# An antibody Fv against a halobacterial winged helix-turn-helix protein

The target was a winged helix-turn-helix domain-containing protein from Halobacteria. Its largely acidic site comprised the N-terminal segment, a central loop, and the C-terminal helix with the loop preceding it.

Target sequence: MSSTKDSPNTEDSGAYAEDSALTQLLGNGPKVSIIAAFLADPDPEFDYNVTEIADLAGVSRNTVYRHLDDLVDIGVIQKTRESGGSPRYKLNEDNAAAKRMAQLEWDLIDVLYEEE

Starting Fv: VH: QVQLQQSDAELVKPGASVKISCKASGYTLKSLYIHWVKQKPEQGLEWIGYIRVYDGGTKYNEKFKGKATLTADKSSSTAYMQLNSLTSEDSAVYFCKMHNSKYWGQGTTLTVSS VL: DIVMTQSQKFMSTSLGNRVSVTCKASQNVYFGLAWFQQKPGQSPKTLIYSTDFRASGVPDRFTGSGSGTDFTLTINNVQSEDLAEYFCQQYGKFPQTFGGGTKLEIK

Backbone model:
């Protein structure tokens, strides 16, 4: 969530993915936190550079670089463009695993909060 | 039990402003996005925008920029929508909805009457 | 904006029948498609999300299918409590948009 958001609030948004349904199940590993950040965004076509991913996922830029290639190779995340020499990435909406991860996030919220 | 509780129905005059609330109780994660939806019988459902409750980040349907302002209080997990410069076209039922889940608020009926 | 078209505004059926509600998107919305049920005076109830995944607590006689631009909600063995209006919603592209609704009547 970059400074391009409509909100005037300057509070740090960089750790919200650390406390999501997906990370509650799988822990706060770097790949999980990166995936959780992309799954949480209600606008799946919005793309992010590495700095924005790091902020959303609550990890360092170096950590994003170490793991992002794997996520792109598997196809859950896709590279969309390069802007000023900086690559940008979004959730791959054509990928079956991305679809299943989105379904899982929804189910986890149901499981965590469903009445017995 | 997660529940989205919206504020009571409002009857207001044209030109006024109103602020509708949506409190998320029973939800414990920081990853909380609240969507707002307008429903009129003749025009169906329209998505207004969302707010990320824990840092105030927002995104709006362009149609509602200037009409709606979304805010939140993270300490109470409450989202707010302010509607400005009300006209009869703003008379509708307004719903809040938790992202990535089945949870909807009960709706708040707004009647703008001259 | 993506236009979501539900061409059937009204449908009538009998108890026990199968009915299909259709929804067409003006552009590819990928898997970001949901179906809602709404009864008069109530909030929408989520039936299906991600095109074909049934929300918890929804009877298995409700199924979603389709891809890309053409989507279907199928209700098997229609029950009296299925009297409602059904809406599709796409969330695969910005801004999110809804279909105009299909009212199901039971003879």
């Amino acid at each position: 969530m970059s400074s391009t958001k409509d909100s005037p609030n300057t509070e740090d948004s960089g750790a919200y993915a650390e406390d999501s349904a997906l990370t509650q199940l799988l822990g706060n590993g770097p790949k999980v936190s990166i995936i959780a950040a992309f799954l949480a965004d209600p606008d799946p076509e919005f793309d992010y550079n590495v700095t924005e991913i790091a902020d959303l996922a609550g990890v360092s830029r170096n950590t994003v670089y170490r793991h992002l290639d794997d996520l792109v190779d598997i196809g859950v995340i896709q590279k969309t463009r390069e802007s000023g020499g900086s690559p940008r990435y979004k959730l791959n909406e054509d990928n079956a695993a991305a679809k299943r991860m989105a379904q899982l996030e929804w189910d986890l919220i149901d499981v965590l909060y469903e009445e017995e | 039990q997660v529940q989205l509780q919206q504020s009571d129905a409002e009857l207001v005059k044209p030109g006024a402003s109103v602020k509708i609330s949506c409190k998320a109780s029973g939800y414990t994660l920081k990853s909380l996005y609240i969507h707002w939806v307008k429903q009129k019988p003749e025009q169906g459902l329209e998505w207004i925008g969302y707010i990320r409750v824990y840092d105030g980040g927002t995104k709006y349907n362009e149609k509602f920029k200037g009409k709606a302002t979304l805010t939140a209080d993270k300490s109470s997990s409450t989202a707010y929508m302010q509607l400005n410069s009300l006209t009869s076209e703003d008379s509708a039922v307004y719903f809040c909805k938790m992202h990535n889940s089945k949870y909807w608020g009960q709706g708040t009926t707004l009647t703008v009457s001259s | 904006d993506i236009v979501m078209t539900q061409s059937q505004k009204f449908m009538s059926t009998s108890l026990g029948n199968r009915v299909s509600v259709t929804c067409k998107a003006s552009q590819n919305v990928y898997f970001g498609l949901a179906w809602f049920q709404q009864k008069p005076g109530q909030s929408p109830k989520t039936l299906i999300y991600s095109t074909d995944f049934r929300a918890s607590g929804v009877p298995d006689r409700f199924t979603g299918s389709g891809s890309g631009t053409d989507f279907t909600l199928t209700i098997n063995n229609v029950q009296s409590e299925d009297l409602a209006e059904y809406f599709c919603q796409q969330y695969g592209k910005f801004p999110q948009t809804f279909g105009g609704g299909t009212k199901l009547e039971i003879k």

All structures and binding changes described here were predicted by a computational model rather than observed. Numbering is sequential along each chain. Each mutant was built on the best design so far, the incumbent, and its swaps were kept only where stated.

## The light-chain edge and the central loop

Under light-chain Tyr30 to Lys and Tyr49 to Met, predicted binding was essentially unaffected. Lys30 gave up packing against target Glu93 but formed a salt bridge to Asp94. Met49 still touched target Trp106 but lost Gln103 and the hydrogen bond to Asp107. Gains and losses may have cancelled.

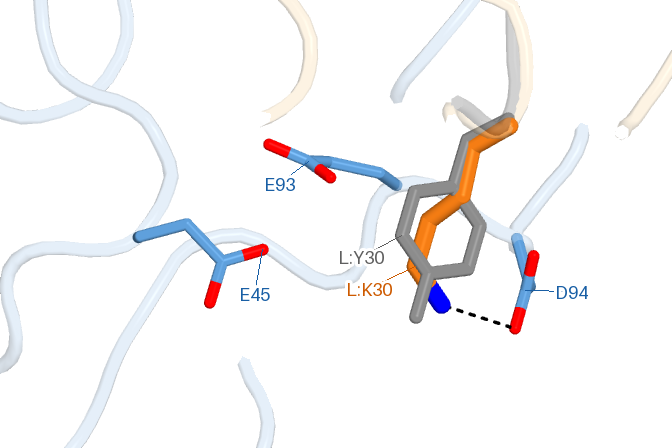
Light-chain Tyr30 (gray) to Lys (orange), with target Glu45, Glu93 and Asp94 in blue. Here and below, any dashes link polar atoms that lie close in one sampled model; a bond that most other predictions lack is treated as absent in the text.

Introduced together, heavy-chain Tyr50 to Trp, Gly57 to Gln, Thr58 to Val and Tyr103 to Ala severely compromised predicted affinity. No reliable binding geometry emerged. Only Tyr50 had been firmly engaged, with target Asp41 and Pro42, making its bulkier replacement a plausible but unproven cause.

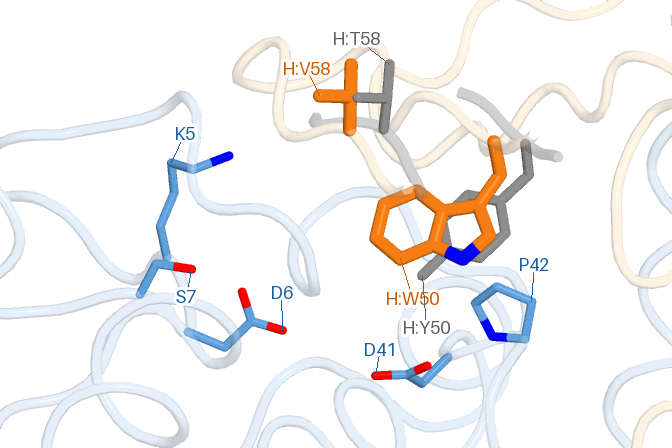
Heavy-chain Tyr50 to Trp and Thr58 to Val, with target Lys5, Asp41 and Pro42.

Given heavy-chain Thr28 to Trp and Tyr50 to Arg, the model expected greatly diminished binding and could not place the Fv with confidence. The swaps removed a hydroxyl that had bonded to target Tyr113 and a ring that had rested on Pro42. Either could have mattered.

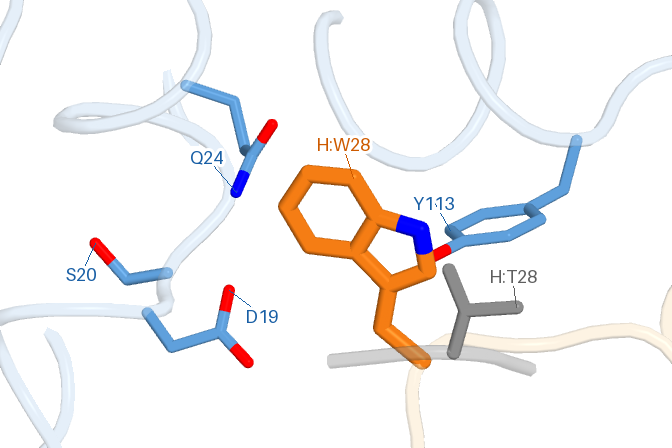
Heavy-chain Thr28 to Trp, laid onto the incumbent's pose, with target Asp19, Gln24 and Tyr113.

## Around the N-terminal segment

Heavy-chain Tyr33 to Phe and Gly57 to Asp yielded a much tighter predicted binder, which became the incumbent. Phe33 kept the packing against target Tyr16, Ala40 and Pro42 but lost the hydrogen bond to Tyr16. Asp57 took over that bond and reached target Lys5, where glycine had made no steady contact. Dividing the nonpolar and polar work between two residues may have suited this surface.

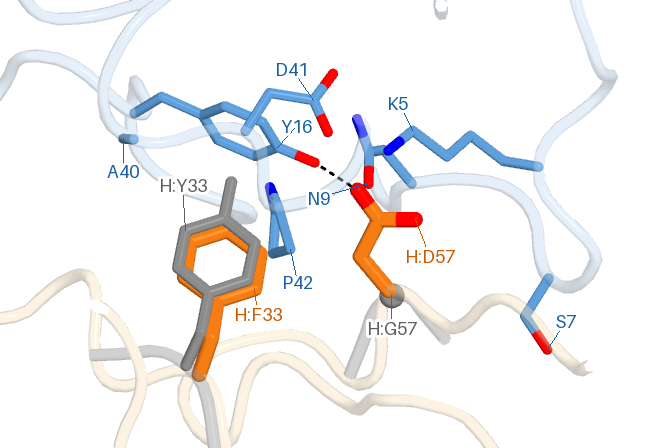
Heavy-chain Tyr33 to Phe and Gly57 to Asp, with target Lys5, Tyr16, Ala40 and Pro42.

The thing to know about heavy-chain Leu29 to Ser with light-chain Gly92 to Ser was that it strengthened the modelled interaction, and both swaps were kept. Position 29 moved from target Tyr113 to Asp19, a reasonable neighbour for a small polar residue. Ser92 hydrogen-bonded to target Glu93, which glycine had only grazed.

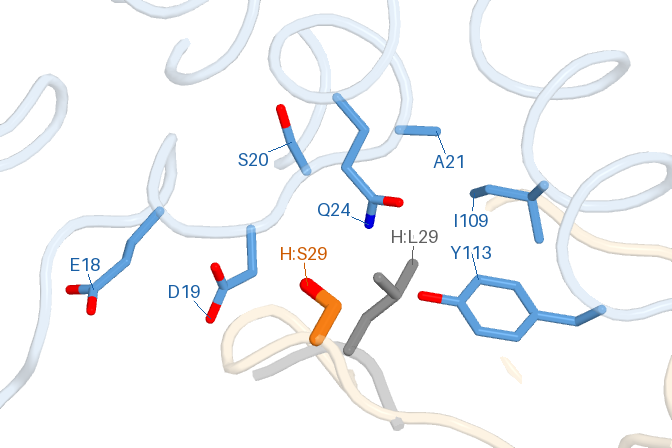
Heavy-chain Leu29 to Ser, with target Asp19, Ser20 and Tyr113.

For the mutant with heavy-chain Arg52 to His and light-chain Gly32 to Ser, predicted binding persisted nearly unchanged. His52 lay against target Ala15 and Tyr16 but lacked arginine's hydrogen bonds to the backbone of Ser13 and Gly14. A new bond from Ser32 to target Glu93 perhaps compensated.

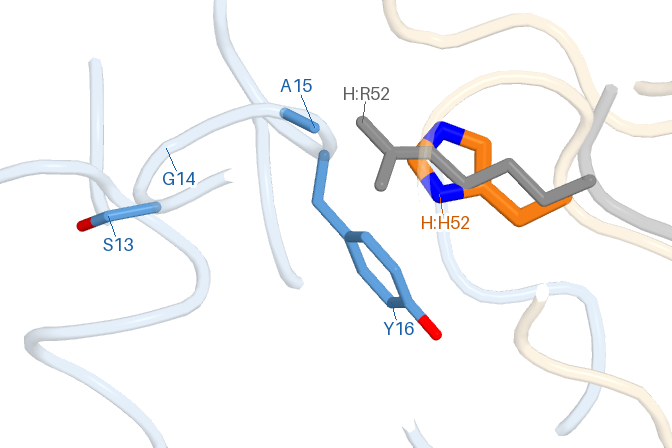
Heavy-chain Arg52 to His, with target Ser13 through Tyr16.

## The helix end and the middle of the site

Under heavy-chain Tyr103 to Arg and light-chain Val29 to Thr, computed binding stayed about level. Arg103 turned glancing contacts with target Asp110 and Glu114 into salt bridges, but light-chain Ser56 lost contacts with those same residues, suggesting an exchange of partners with little net gain. Thr29 remained peripheral.

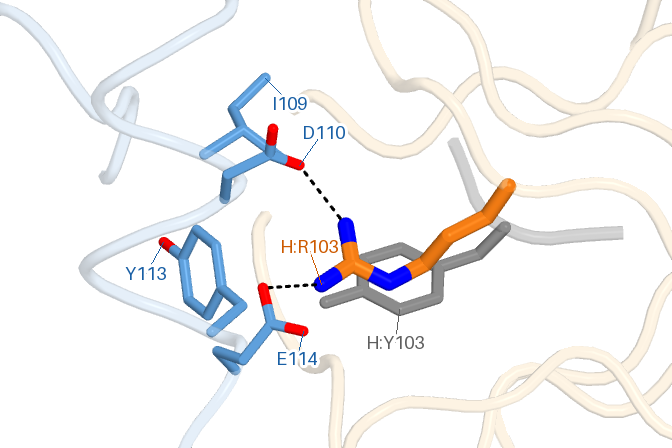
Heavy-chain Tyr103 to Arg, with target Asp110, Tyr113 and Glu114.

Introduced into the incumbent, heavy-chain Tyr50 to Lys and Asp55 to Glu sharply reduced predicted affinity. Tyr50 had bonded to target Lys5 and covered Pro42, whereas lysine paired with Asp41 in a shifted complex. Heavy-chain Phe33 also left Pro42, and heavy-chain Glu55 approached the like charge of target Asp55. The new salt bridge apparently could not repay these changes.

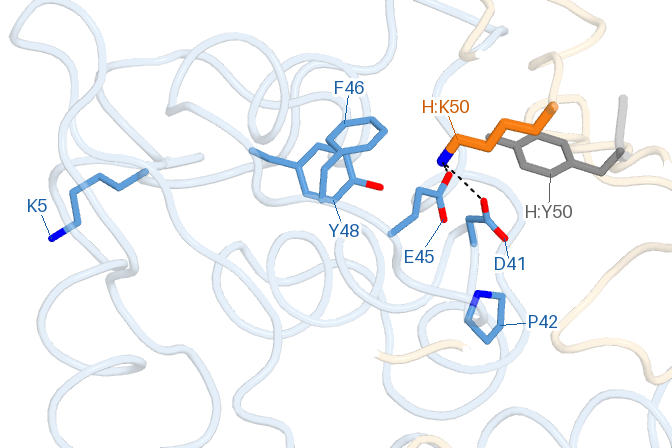
Heavy-chain Tyr50 to Lys, with target Lys5, Asp41, Pro42 and Phe46.

Given heavy-chain Phe33 to Trp and light-chain Phe94 to Val, the model expected much the same binding. Trp33 preserved the packing against target Tyr16 and Pro42 and hydrogen-bonded to the Ala40 backbone, so a larger ring seemed acceptable. Val94 lost target Pro42 but retained Asp43.

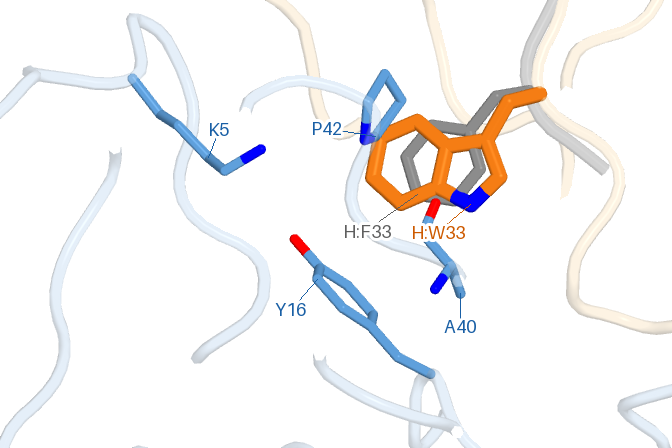
Heavy-chain Phe33 to Trp, with target Tyr16, Ala40 and Pro42.

Heavy-chain Tyr27 to Glu, Thr28 to Leu, Ser31 to Asn and Tyr50 to Arg yielded a far looser predicted binder, with no trustworthy structure. The rings that had met target Tyr113 and Pro42 were both gone, although no single swap could be blamed.

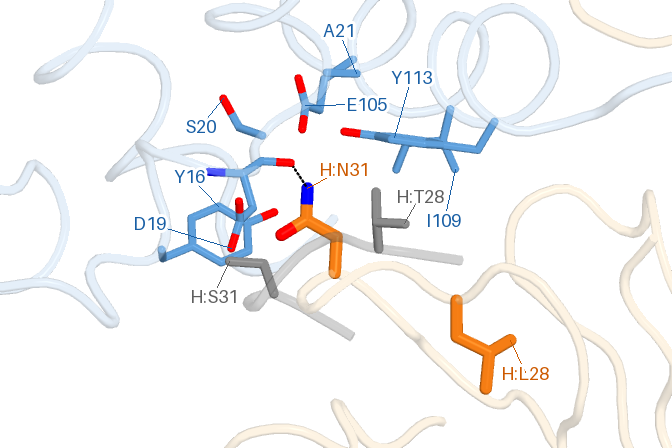
Heavy-chain Ser31 to Asn and Thr28 to Leu, with target Tyr16, Asp19 and Tyr113.

## The start of the C-terminal helix

The main effect of light-chain Val29 to Thr with Phe31 to Arg was a greatly weakened modelled interaction. Phe31 had lain across target Glu93, Ala98, Lys99 and Ala102. Arginine retained only Lys99, bringing positive charges together. Since Thr29 had been tolerated earlier, Arg31 was the likelier cause.

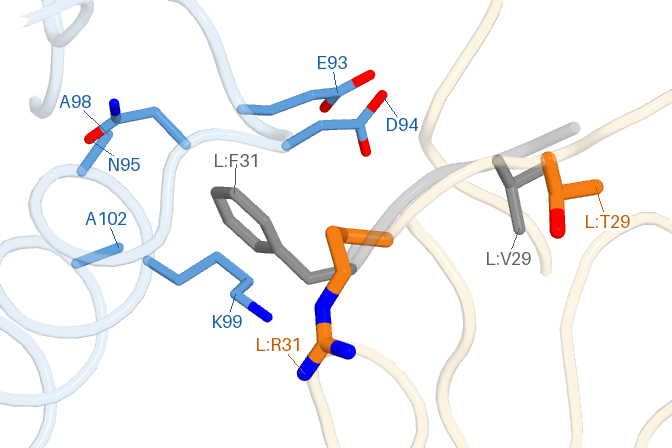
Light-chain Phe31 to Arg and Val29 to Thr, with target Glu93, Ala98, Lys99 and Ala102.

For the mutant with heavy-chain Asp57 to Ala and light-chain Phe31 to Glu, predicted binding deteriorated steeply. Ala57 lost target Lys5 and Tyr16. Glu31 formed a salt bridge with target Lys99 but surrendered the ring's packing. Neither charge had fared well at position 31, suggesting a need for nonpolar surface, though the swap at 57 clouded this case.

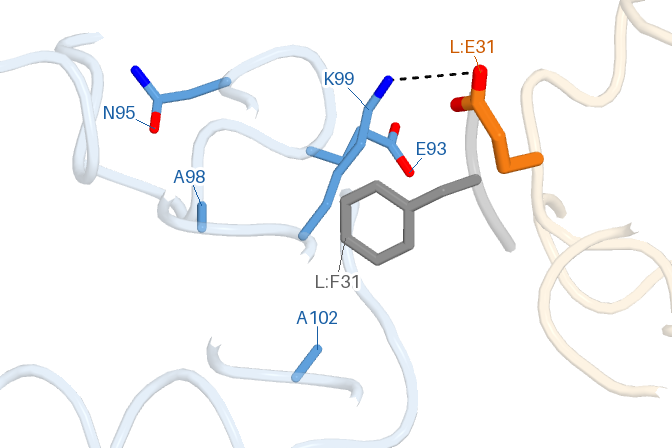
Light-chain Phe31 to Glu, with target Ala98, Lys99 and Ala102.

## The polar rim

Under heavy-chain Ser29 to Asn, Asp55 to Lys and Lys59 to Asn, plus light-chain Ser56 to Leu, predicted binding hardly moved. The new heavy-chain residues bonded to the target backbone at Asp19, Asp12 and Lys5 respectively. Perhaps offsetting this, heavy-chain Asp57 lost its bond to target Tyr16, and Leu56 offered only packing where serine had hydrogen-bonded to target Asp110 and Glu114.

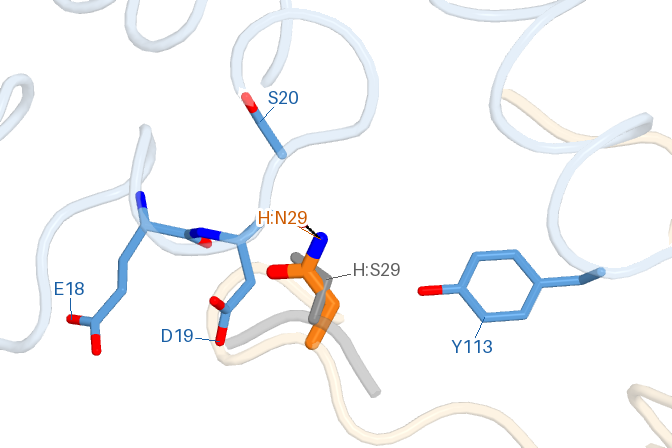
Heavy-chain Ser29 to Asn, with target Glu18, Asp19 and Ser20.

Introduced together, heavy-chain Tyr54 to Thr and Thr58 to Tyr roughly conserved computed affinity. Position 54 largely withdrew from target Ser13 and Gly14, and position 58 lost hydrogen bonds to target Asp6 and Ser7. New contacts from heavy-chain Lys30 and Ser31 along the same segment may have made up the difference.

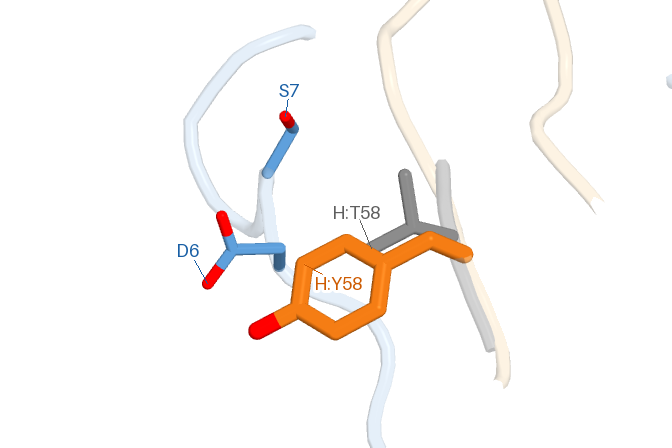
Heavy-chain Thr58 to Tyr, with target Asp6 and Ser7.

Given heavy-chain Ser29 to Leu and Asp57 to Gly, the model expected far poorer binding and found no dependable arrangement. Ser29 had touched target Asp19, and Asp57 had engaged Lys5 and Tyr16. Both swaps restored starting residues, but heavy-chain position 33 now lacked its original hydroxyl, so target Tyr16 may have been left without a partner for its own.

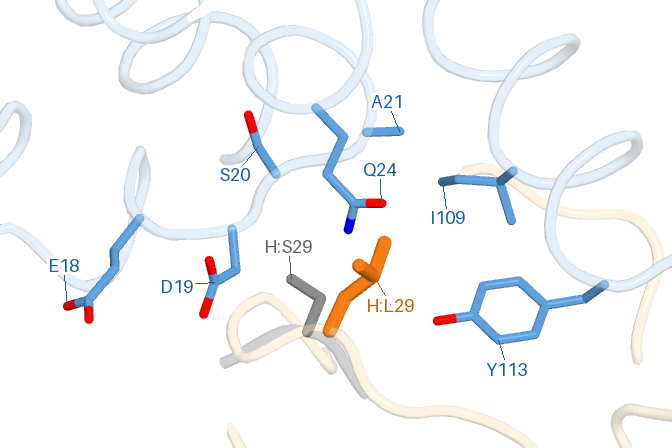
Heavy-chain Ser29 to Leu, with target Asp19, Ser20 and Tyr113.

## The helix face and neighbouring loops

Light-chain Asp52 to Ser and Ser56 to Glu yielded a much looser predicted binder of uncertain geometry. The first swap removed the carboxylate that had paired with target Lys99 and bonded to Gln103. The second put an acid where serine had bonded to target Asp110 and Glu114, plausibly causing repulsion.

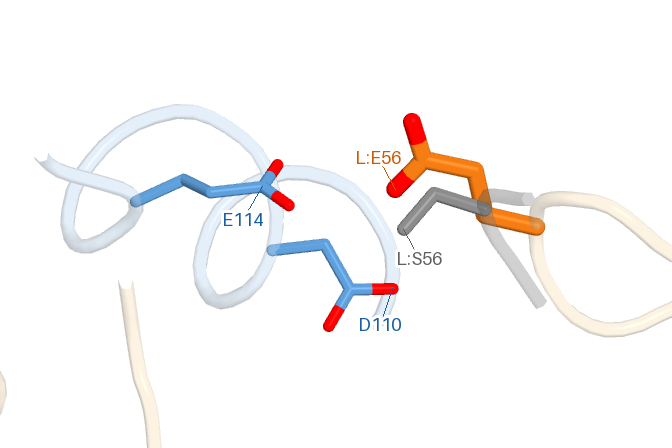
Light-chain Ser56 to Glu, with target Asp110 and Glu114.

The net effect of heavy-chain Ser31 to Asn with light-chain Tyr30 to Gly, Phe53 to Lys and Phe94 to Leu was a stronger modelled interaction, and this mutant became the incumbent. Asn31 kept the backbone bond to target Tyr16 and added packing there. Lys53 still touched target Gln103 and converted the contact with Asp107 into a salt bridge. Gly30 largely released target Glu93 and Asp94, while light-chain Asn28 gained a bond to Asp94. Leu94 kept target Asp43 but lost Pro42. Better charge matching may have helped, but no swap was isolated.

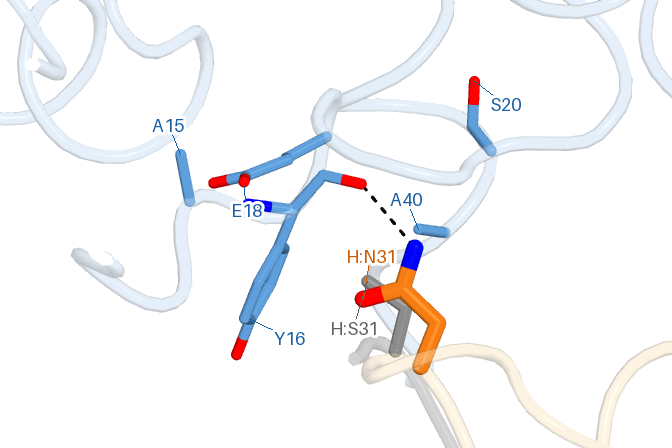
Heavy-chain Ser31 to Asn, with target Ala15, Tyr16 and Glu18.

## The whole interface

That mutant was the best overall, predicted to bind far better than the start. It carried heavy-chain Ser29, Asn31, Phe33 and Asp57, and light-chain Gly30, Lys53, Ser92 and Leu94.

Final Fv: VH: QVQLQQSDAELVKPGASVKISCKASGYTSKNLFIHWVKQKPEQGLEWIGYIRVYDGDTKYNEKFKGKATLTADKSSSTAYMQLNSLTSEDSAVYFCKMHNSKYWGQGTTLTVSS VL: DIVMTQSQKFMSTSLGNRVSVTCKASQNVGFGLAWFQQKPGQSPKTLIYSTDKRASGVPDRFTGSGSGTDFTLTINNVQSEDLAEYFCQQYSKLPQTFGGGTKLEIK

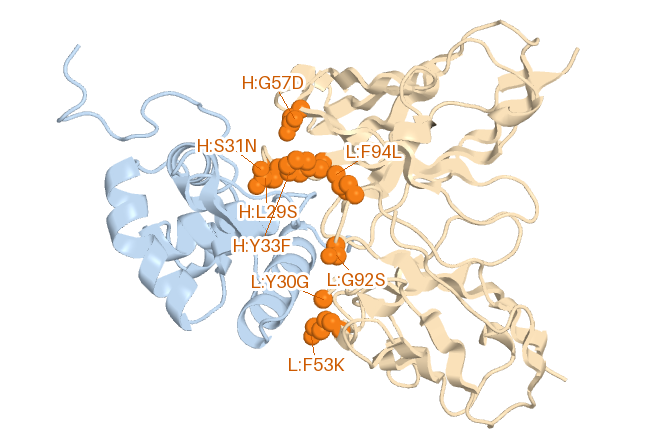
The final complex, with the target pale blue, the Fv pale orange and side chains differing from the start as orange spheres.

The predictions favored aromatic rings on the nonpolar patches of this acidic target: heavy-chain Tyr50 on target Pro42, heavy-chain Phe or Trp at 33 against Tyr16 and Pro42, and light-chain Phe31 across Ala98, Lys99 and Ala102. Around these they favored matched polar groups: heavy-chain Asp57 and Asn31 for target Tyr16, and light-chain Asp52, Lys53 and Ser92 for target Lys99, Asp107 and Glu93 respectively. Because swaps always came in groups, these assignments remained inferences.

Extra salt bridges or hydrogen bonds at the rim often brought no predicted gain. The changes to avoid were replacing heavy-chain Tyr50, putting either charge at light-chain 31, trimming away heavy-chain Asp57 once Phe33 was present, and removing light-chain Asp52 while placing an acid beside target Asp110 and Glu114.